# An antibody interface on a cyanobacterial PIN domain

A glutamine in a loop of the target, a PIN domain-containing protein from Cyanobacteriota, lay within reach of both chains of an antibody Fv. Every structure and outcome described here was computed, and none was measured.

Target sequence: MIGLDTNILVRYLTQDDEQQWQQAVALIKQNQPCFIANIVLCELVWVLKGGNYGFPKDEIINTLEAMLHSSAFEFENRSTVYQALKRYKQGSADFSDYLIGAIGHQGGCTQTVSFDRKLKNEKGFRCLE

Starting Fv: VH: QVQLQESGPGLVKPSETLSLTCTVSGFPVSKRNLHWVRQAPGKGLEWLGVIKITLETVYNTPFTSRLTISVDTSKNQFSLKLSSVTAADTAVYYCARTLLQVLDHWGQGTLVTVSS VL: EIVLTQSPDFQSVTPKEKVTITCRASQSVLDVLHWYQQKPDQSPKLLIKHSSISASGIPSRFSGSGSGTDFTLTINSLEAEDAATYYCQQGKNSPLTFGQGTKLEIK

The two are predicted to dock like this:
Amino acid sequence: MIGLDTNILVRYLTQDDEQQWQQAVALIKQNQPCFIANIVLCELVWVLKGGNYGFPKDEIINTLEAMLHSSAFEFENRSTVYQALKRYKQGSADFSDYLIGAIGHQGGCTQTVSFDRKLKNEKGFRCLE
Amino acid sequence: QVQLQESGPGLVKPSETLSLTCTVSGFPVSKRNLHWVRQAPGKGLEWLGVIKITLETVYNTPFTSRLTISVDTSKNQFSLKLSSVTAADTAVYYCARTLLQVLDHWGQGTLVTVSS
Amino acid sequence: EIVLTQSPDFQSVTPKEKVTITCRASQSVLDVLHWYQQKPDQSPKLLIKHSSISASGIPSRFSGSGSGTDFTLTINSLEAEDAATYYCQQGKNSPLTFGQGTKLEIK
Repeated sequence: MIGLDTNILVRYLTQDDEQQWQQAVALIKQNQPCFIANIVLCELVWVLKGGNYGFPKDEIINTLEAMLHSSAFEFENRSTVYQALKRYKQGSADFSDYLIGAIGHQGGCTQTVSFDRKLKNEKGFRCLE
Repeated sequence: QVQLQESGPGLVKPSETLSLTCTVSGFPVSKRNLHWVRQAPGKGLEWLGVIKITLETVYNTPFTSRLTISVDTSKNQFSLKLSSVTAADTAVYYCARTLLQVLDHWGQGTLVTVSS
Repeated sequence: EIVLTQSPDFQSVTPKEKVTITCRASQSVLDVLHWYQQKPDQSPKLLIKHSSISASGIPSRFSGSGSGTDFTLTINSLEAEDAATYYCQQGKNSPLTFGQGTKLEIK
């Protein structure tokens, strides 16, 4: 099983470079399932939201849902990604914040502490003032 | 709200150049891959080509010598030119955009008839 | 070029029936297979993306399944408004290709 870098995922999903897109497709087809680390997923979301692509929240959600339903990918921890995505759909904080919280909970943390006020009313988070 | 709208002449003479414009609102043309697809009367859908956010173009093989797709970011438009048309190029022409490998929004389509 | 073959080409159906349309790819398209509905004199409308994910605002009676080379669009309890032509489309390779279409008519 091989792991995928964020750049491979960007070429595969956005198809913005024909040659690299086709290379990514061939790689994924031949080696599926391909491993997706949590840090790669966070970086992917950040890249897609960035100025080059400008994905709004609903398009980010669509991306994550498509990846989670695909047999092409094996996630570091699929259940924490599902949990983070569910909260991301309903909340106002970044996807990575909810993933941090989900990973912490899986690791036995009673709460995750942050300065981000968007997490103020989120269960399992404590917002410092 | 995402909207695409084709415009251009509905009648083109054989051997001339078919020229269409797609006017886009709801997103910058510079941030999504943009496609042209056509449908001859009573027939299926045929992909013509794409212009990517990198400005790279990819054309379907039968059209590589005749097709030009270009973008005008200042007007938020992209266009199609198909040279040396024949009656076989009579079709409804659609513009569309890609999101996540999907043609998720399409224009209404415009019929172009190639006739003397 | 990836050829997509739909079955059936045409089907006359009674309202409330379950309808199944298949799409077979000449080589694997992973899950990058999408379904569109086209009514007369209208542009195609996205129904199902990435094999099985419903587009926004699509009635729950539409569902998709499959991966690799064999894909299915299912309409549970057909309604009169579902009379249309249905196309599958692969987005895995250039050139993008469509199935030949499946026309559904109401008896």

Binder residues are marked HC (heavy chain) or LC (light chain), while unmarked residues, such as that glutamine, Q15, belong to the target. Numbering is sequential along each chain. Each round mutated the baseline, the best design so far, and was compared with it.

## The acidic residues E59 and E18

Round 1 combined HC R to Y at position 32, I to K at 53 and L to T at 100 with LC D to M at 31. Predicted affinity was far lower. HC R32 had paired with E59, rested on F55 and hydrogen-bonded to the Y53 backbone, whereas tyrosine held no lasting contact. The HC R97 salt bridge to E59 and the LC D31 hydrogen bond to S70 also disappeared, so several losses may have contributed.

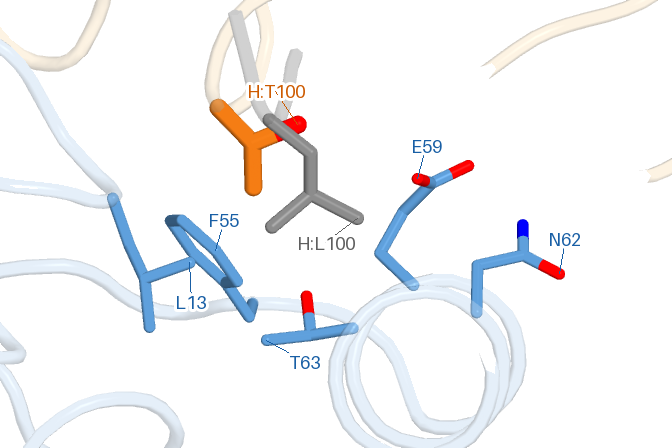
HC L to T at position 100 near F55, N62 and T63, with the old side chain gray, the new one orange and target residues blue. Here and below, any dashes link polar atoms that lie close in one sampled model; the description keeps to bonds found in a majority of the models.

Round 2, LC S to Y at position 94, was predicted to be strongly deleterious. The serine had hydrogen-bonded to E18, and the variant could not be placed reliably on the target. The ring may have been too large for this spot.

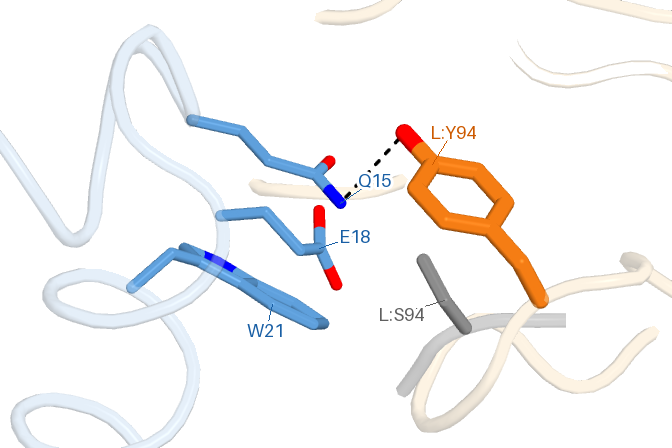
LC S to Y at position 94, beside Q15, E18 and W21.

Round 3 made HC T to E at position 54, R to V at 97 and L to V at 99, plus LC N to S at 93. The set was expected to hurt badly, and no dependable pose emerged. Plausible causes included removing a positive partner of E59 and placing an acid near D16.

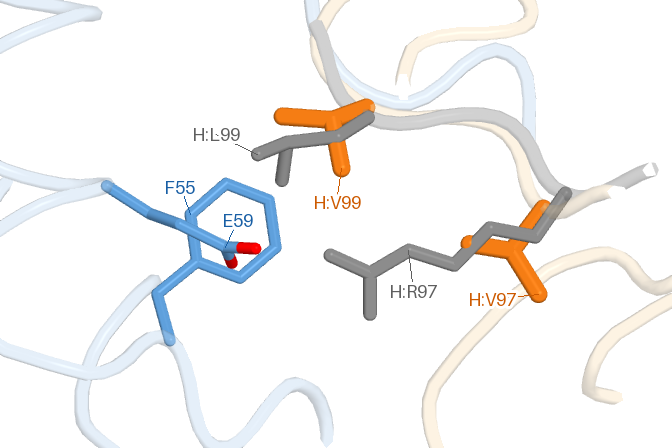
HC R to V at position 97 and L to V at 99, with F55 and E59.

Round 4, HC R to K at position 97 and L to K at 99, left the Fv much less likely to bind, by the model. Its placement was uncertain, but positive charge near E59 was apparently not enough. Arginine's geometry may have mattered, as may leucine's packing against F55.

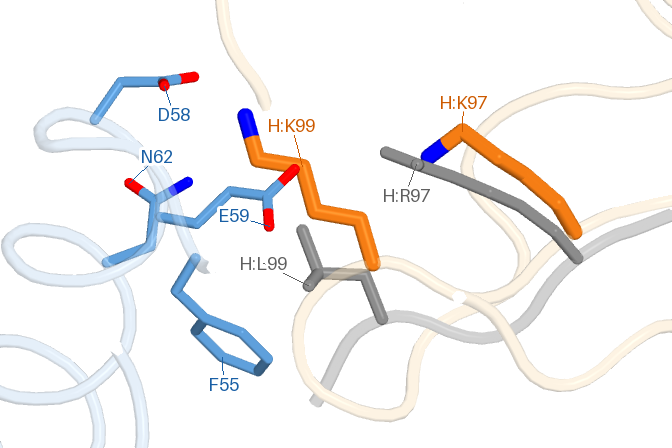
Lysines at HC positions 97 and 99, overlaid on the earlier pose near F55 and E59.

## The G51 loop and its surroundings

Round 5 changed HC K to M at position 31 and was predicted to be very harmful. Lysine had lain against Y53 and donated a hydrogen bond to the G51 backbone. Methionine has no such donor, which may explain why the model found no convincing pose.

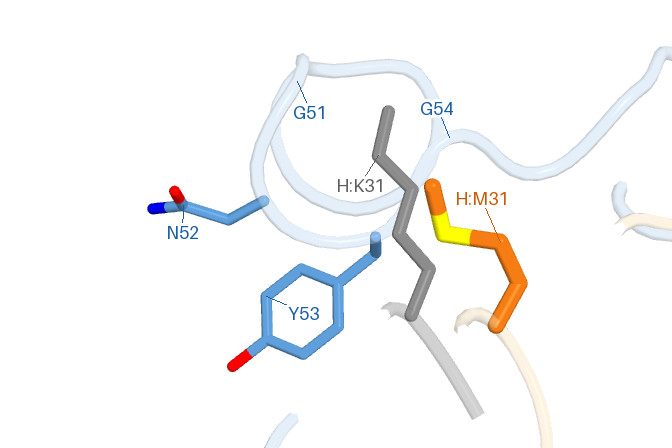
HC K to M at position 31, near G51 and Y53.

Round 6 changed HC K to Q at position 31, and predicted affinity was lower. Glutamine kept both the G51 bond and the Y53 packing, so those contacts did not explain the drop. Losing the positive charge was one possible cause.

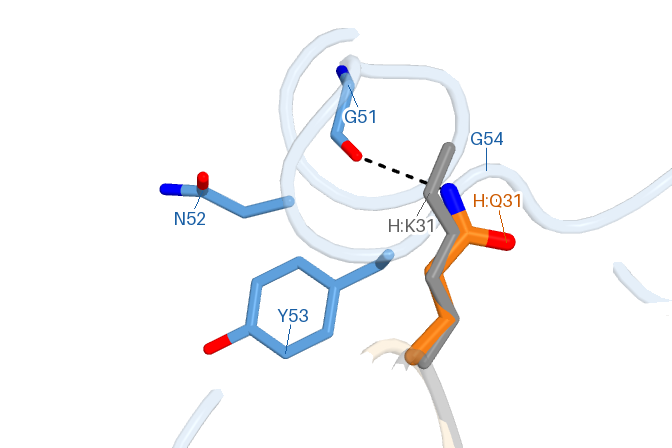
HC K to Q at position 31, near G51 and Y53.

Round 7 paired HC T to R at position 54 with R to Y at 97, and was expected to hurt. HC R54 traded a bond to the D16 backbone for a salt bridge with D16, but also approached the positive R11. HC Y97 only grazed E59. The new ion pair apparently did not cover these costs.

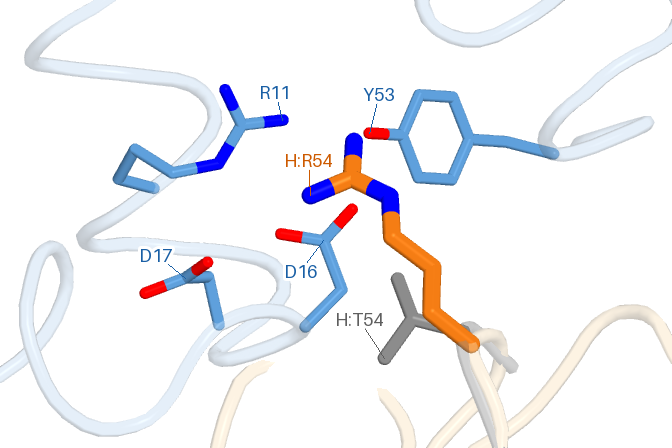
HC T to R at position 54, with R11, D16 and D17.

In round 8, HC L to Y at position 99 and LC L to S at 30 were together predicted to be highly deleterious. The HC leucine had rested on F55 and E59, and the LC leucine on Y12 and K29. Without a trustworthy pose, crowding at one site and lost packing at the other remained guesses.

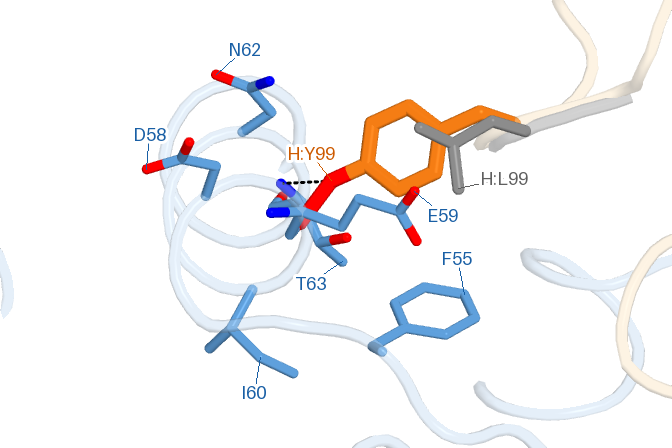
HC L to Y at position 99, near F55, E59 and N62.

## Q15 and the CDR3 loops

Round 9, HC T to L at position 98, was predicted to be beneficial. Threonine had hardly reached Q15, whereas the longer leucine packed against it, probably filling spare room. HC L100 lost contact with N62 and HC Q101 with Q15, yet this variant became the baseline.

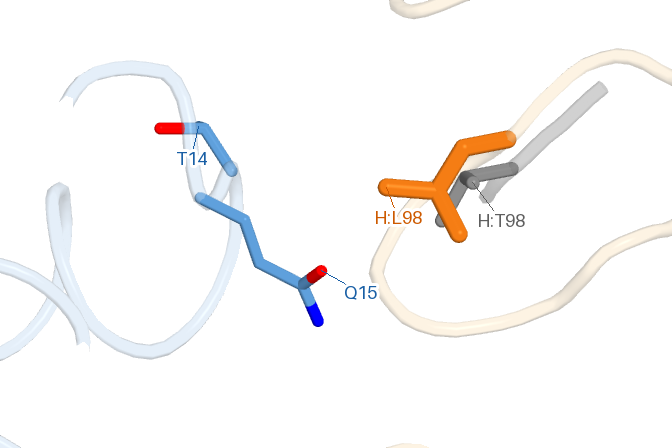
HC T to L at position 98, beside T14 and Q15.

Round 10 introduced HC L to D at position 99 and L to Q at 100, with LC Q to L at 27 and L to F at 30. Predicted affinity fell sharply, and the pose was unresolved. Both HC leucines had covered F55 and E59, so polar replacements may have cost packing, with aspartate also repelling E59. The LC mutations altered residues that had touched K29.

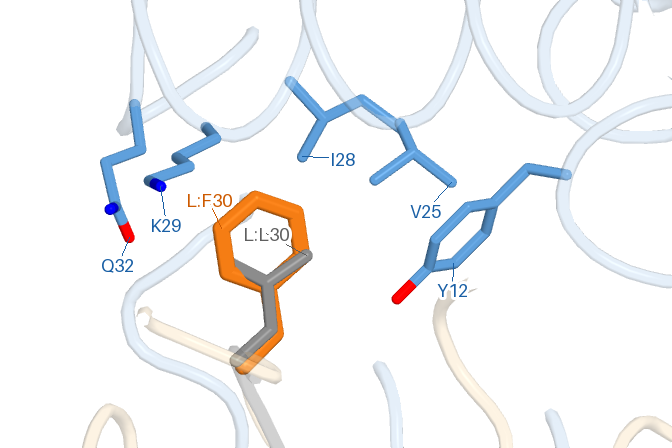
LC L to F at position 30, overlaid on the earlier pose near Y12, I28 and K29.

Round 11 made HC K to F at position 52 and I to V at 53, a pair expected to help. Phenylalanine gave up lysine's salt bridge to E18 and bond to the Q15 backbone, lying instead against Q15, E18 and W21. Valine stayed on D16 but left Y53. The new packing may have offset the polar losses, though neither mutation was tested alone. Both entered the baseline.

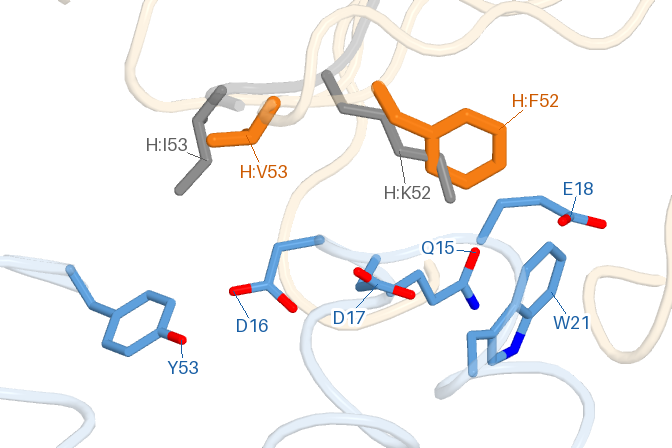
HC K to F at position 52 and I to V at 53, with Q15, D16, E18 and W21.

Round 12 combined HC F to K at position 52 and L to V at 100 with LC K to V at 92 and N to S at 93. Predicted affinity was higher. The restored lysine regained its bonds to E18 and Q15, and HC V100 sat on T63, away from leucine's contacts around L13 and F55. LC V92 removed a positive charge near K29 and bonded through its backbone to Q22, which LC S93 now only brushed. Better charge matching was a plausible reason, and the whole set was carried forward.

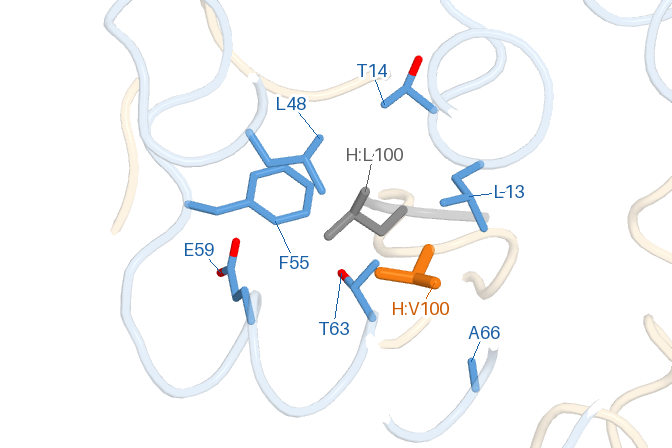
HC L to V at position 100, among L13, F55 and T63.

## From Y12 to E18

Round 13 made HC V to R at position 58, V to Y at 100 and Q to W at 101, plus LC H to M at 50. By the model, this Fv was less likely to bind. The aromatic rings added contacts with L13, N62 and A66, but LC M50 scarcely met A66 and LC G91 lost its bond to Q15. The extra bulk may have displaced neighbouring loops.

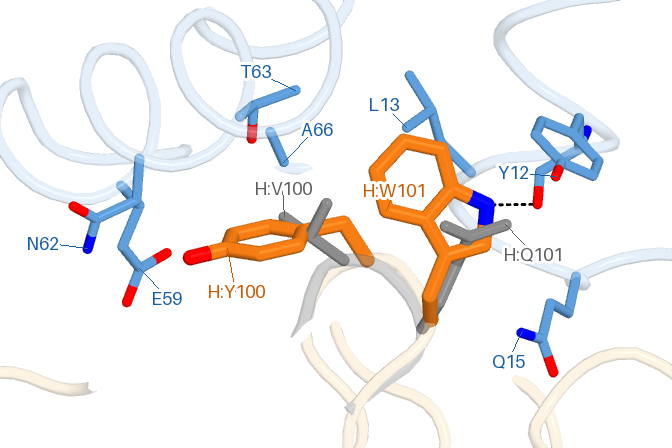
HC V to Y at position 100 and Q to W at 101, with Y12, L13, T63 and A66.

Round 14, HC V to T at position 53 with LC G to D at 91, was predicted to be neutral. Aspartate added a side-chain hydrogen bond to Q15, while threonine loosened the contact with D16. These effects may have cancelled, and the baseline stood.

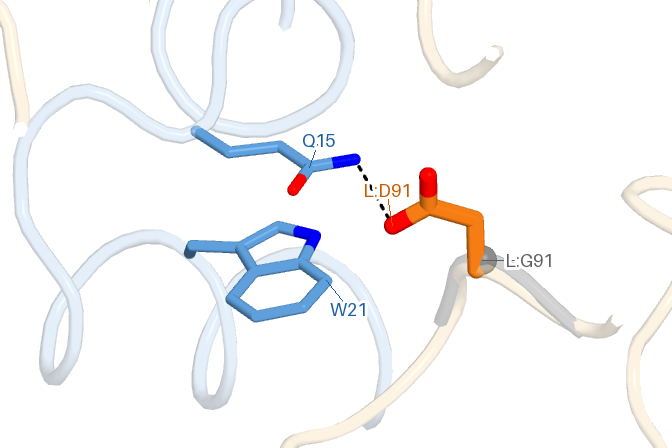
LC G to D at position 91, beside Q15 and W21.

Round 15 brought HC K to R at position 31, L to S at 99 and Q to E at 101, with LC S to A at 52. The set was predicted to be harmless but offered no clear gain and was not kept. Arginine preserved the charge and the G51 bond, serine hydrogen-bonded to E59, and glutamate remained against Y12 and L13. LC position 52 stayed at the fringe, by H69.

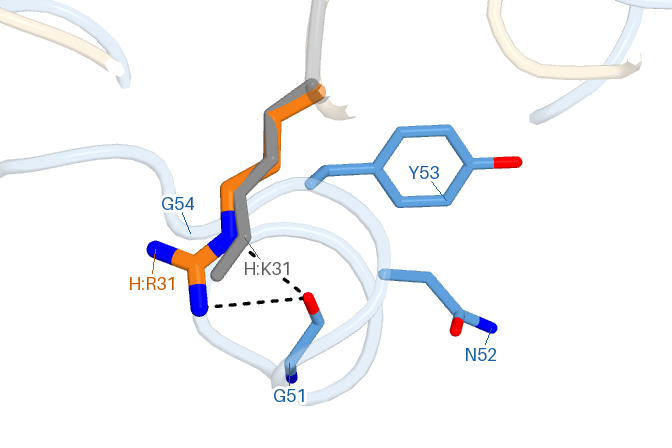
HC K to R at position 31, with G51, Y53 and G54.

Round 16 changed HC E to D at position 56, V to T at 58, L to F at 98 and Q to Y at 101, which was predicted to be harmful. HC T58 gained a bond to E18 and HC F98 reached T14. However, the shorter HC D56 let go of the E18 backbone, HC Y101 lacked the Y12 backbone bond, and HC N33 lost its bond to Q15. Those losses probably outweighed the gains.

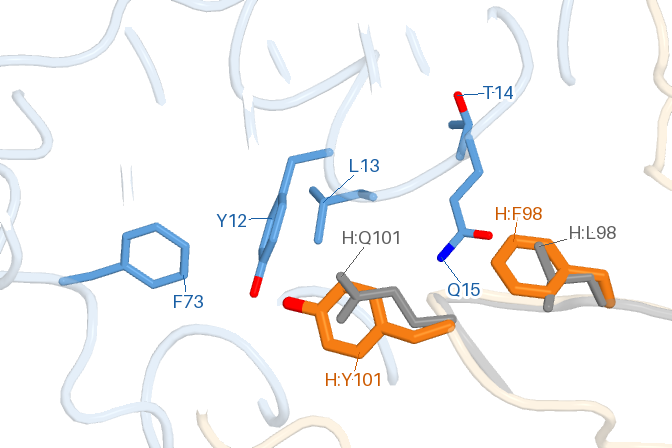
HC L to F at position 98 and Q to Y at 101, near Y12, L13, T14 and Q15.

Round 17 changed HC L to S at position 34, V to T at 53, E to Q at 56 and L to N at 98. Predicted affinity was about the same, and the baseline stayed. HC Q56 kept the E18 backbone bond without a negative charge near D17, and HC N98 swapped packing on Q15 for a hydrogen bond. HC T53 skimmed D16, while HC position 34 had no stable target contact either way.

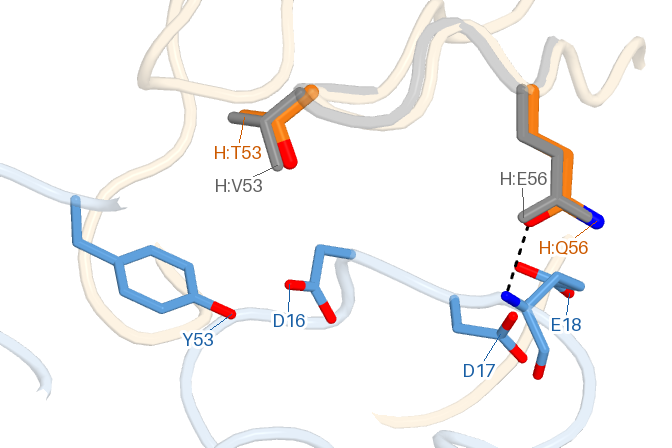
HC V to T at position 53 and E to Q at 56, with D16, D17 and E18.

## The whole interface

The best design came from round 12, with a confidently modelled interface and far higher predicted affinity than the start. It carried HC I to V at position 53, T to L at 98 and L to V at 100, plus LC K to V at 92 and N to S at 93.

Final Fv: VH: QVQLQESGPGLVKPSETLSLTCTVSGFPVSKRNLHWVRQAPGKGLEWLGVIKVTLETVYNTPFTSRLTISVDTSKNQFSLKLSSVTAADTAVYYCARLLVQVLDHWGQGTLVTVSS VL: EIVLTQSPDFQSVTPKEKVTITCRASQSVLDVLHWYQQKPDQSPKLLIKHSSISASGIPSRFSGSGSGTDFTLTINSLEAEDAATYYCQQGVSSPLTFGQGTKLEIK

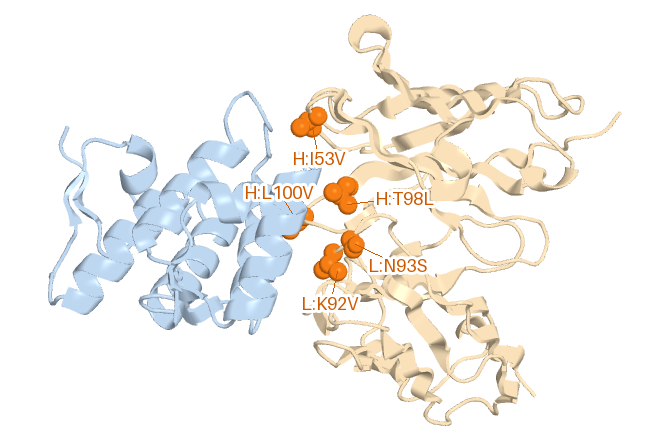
The final complex, with the target pale blue, the binder pale orange and side chains that differ from the start as orange spheres.

The predictions favored arginines at HC positions 32 and 97 facing E59, although neither was mutated alone. Single mutations supported a positive hydrogen-bond donor at HC 31 for the G51 backbone, a small serine at LC 94 for E18, and leucine at HC 98 against Q15, where asparagine was also tolerated in combination.

Grouped mutations pointed, less firmly, to compact valines at HC 53 and 100, an uncharged LC 92 near K29, and glutamine or glutamate at HC 101 against Y12. HC 52 accepted lysine or phenylalanine, and HC 99 leucine or serine. The predictions disfavored tyrosine at LC 94, sets that placed a charge at HC 99 or a large ring at HC 101, and extra packing gained at the expense of hydrogen bonds to the target's backbone around Y12.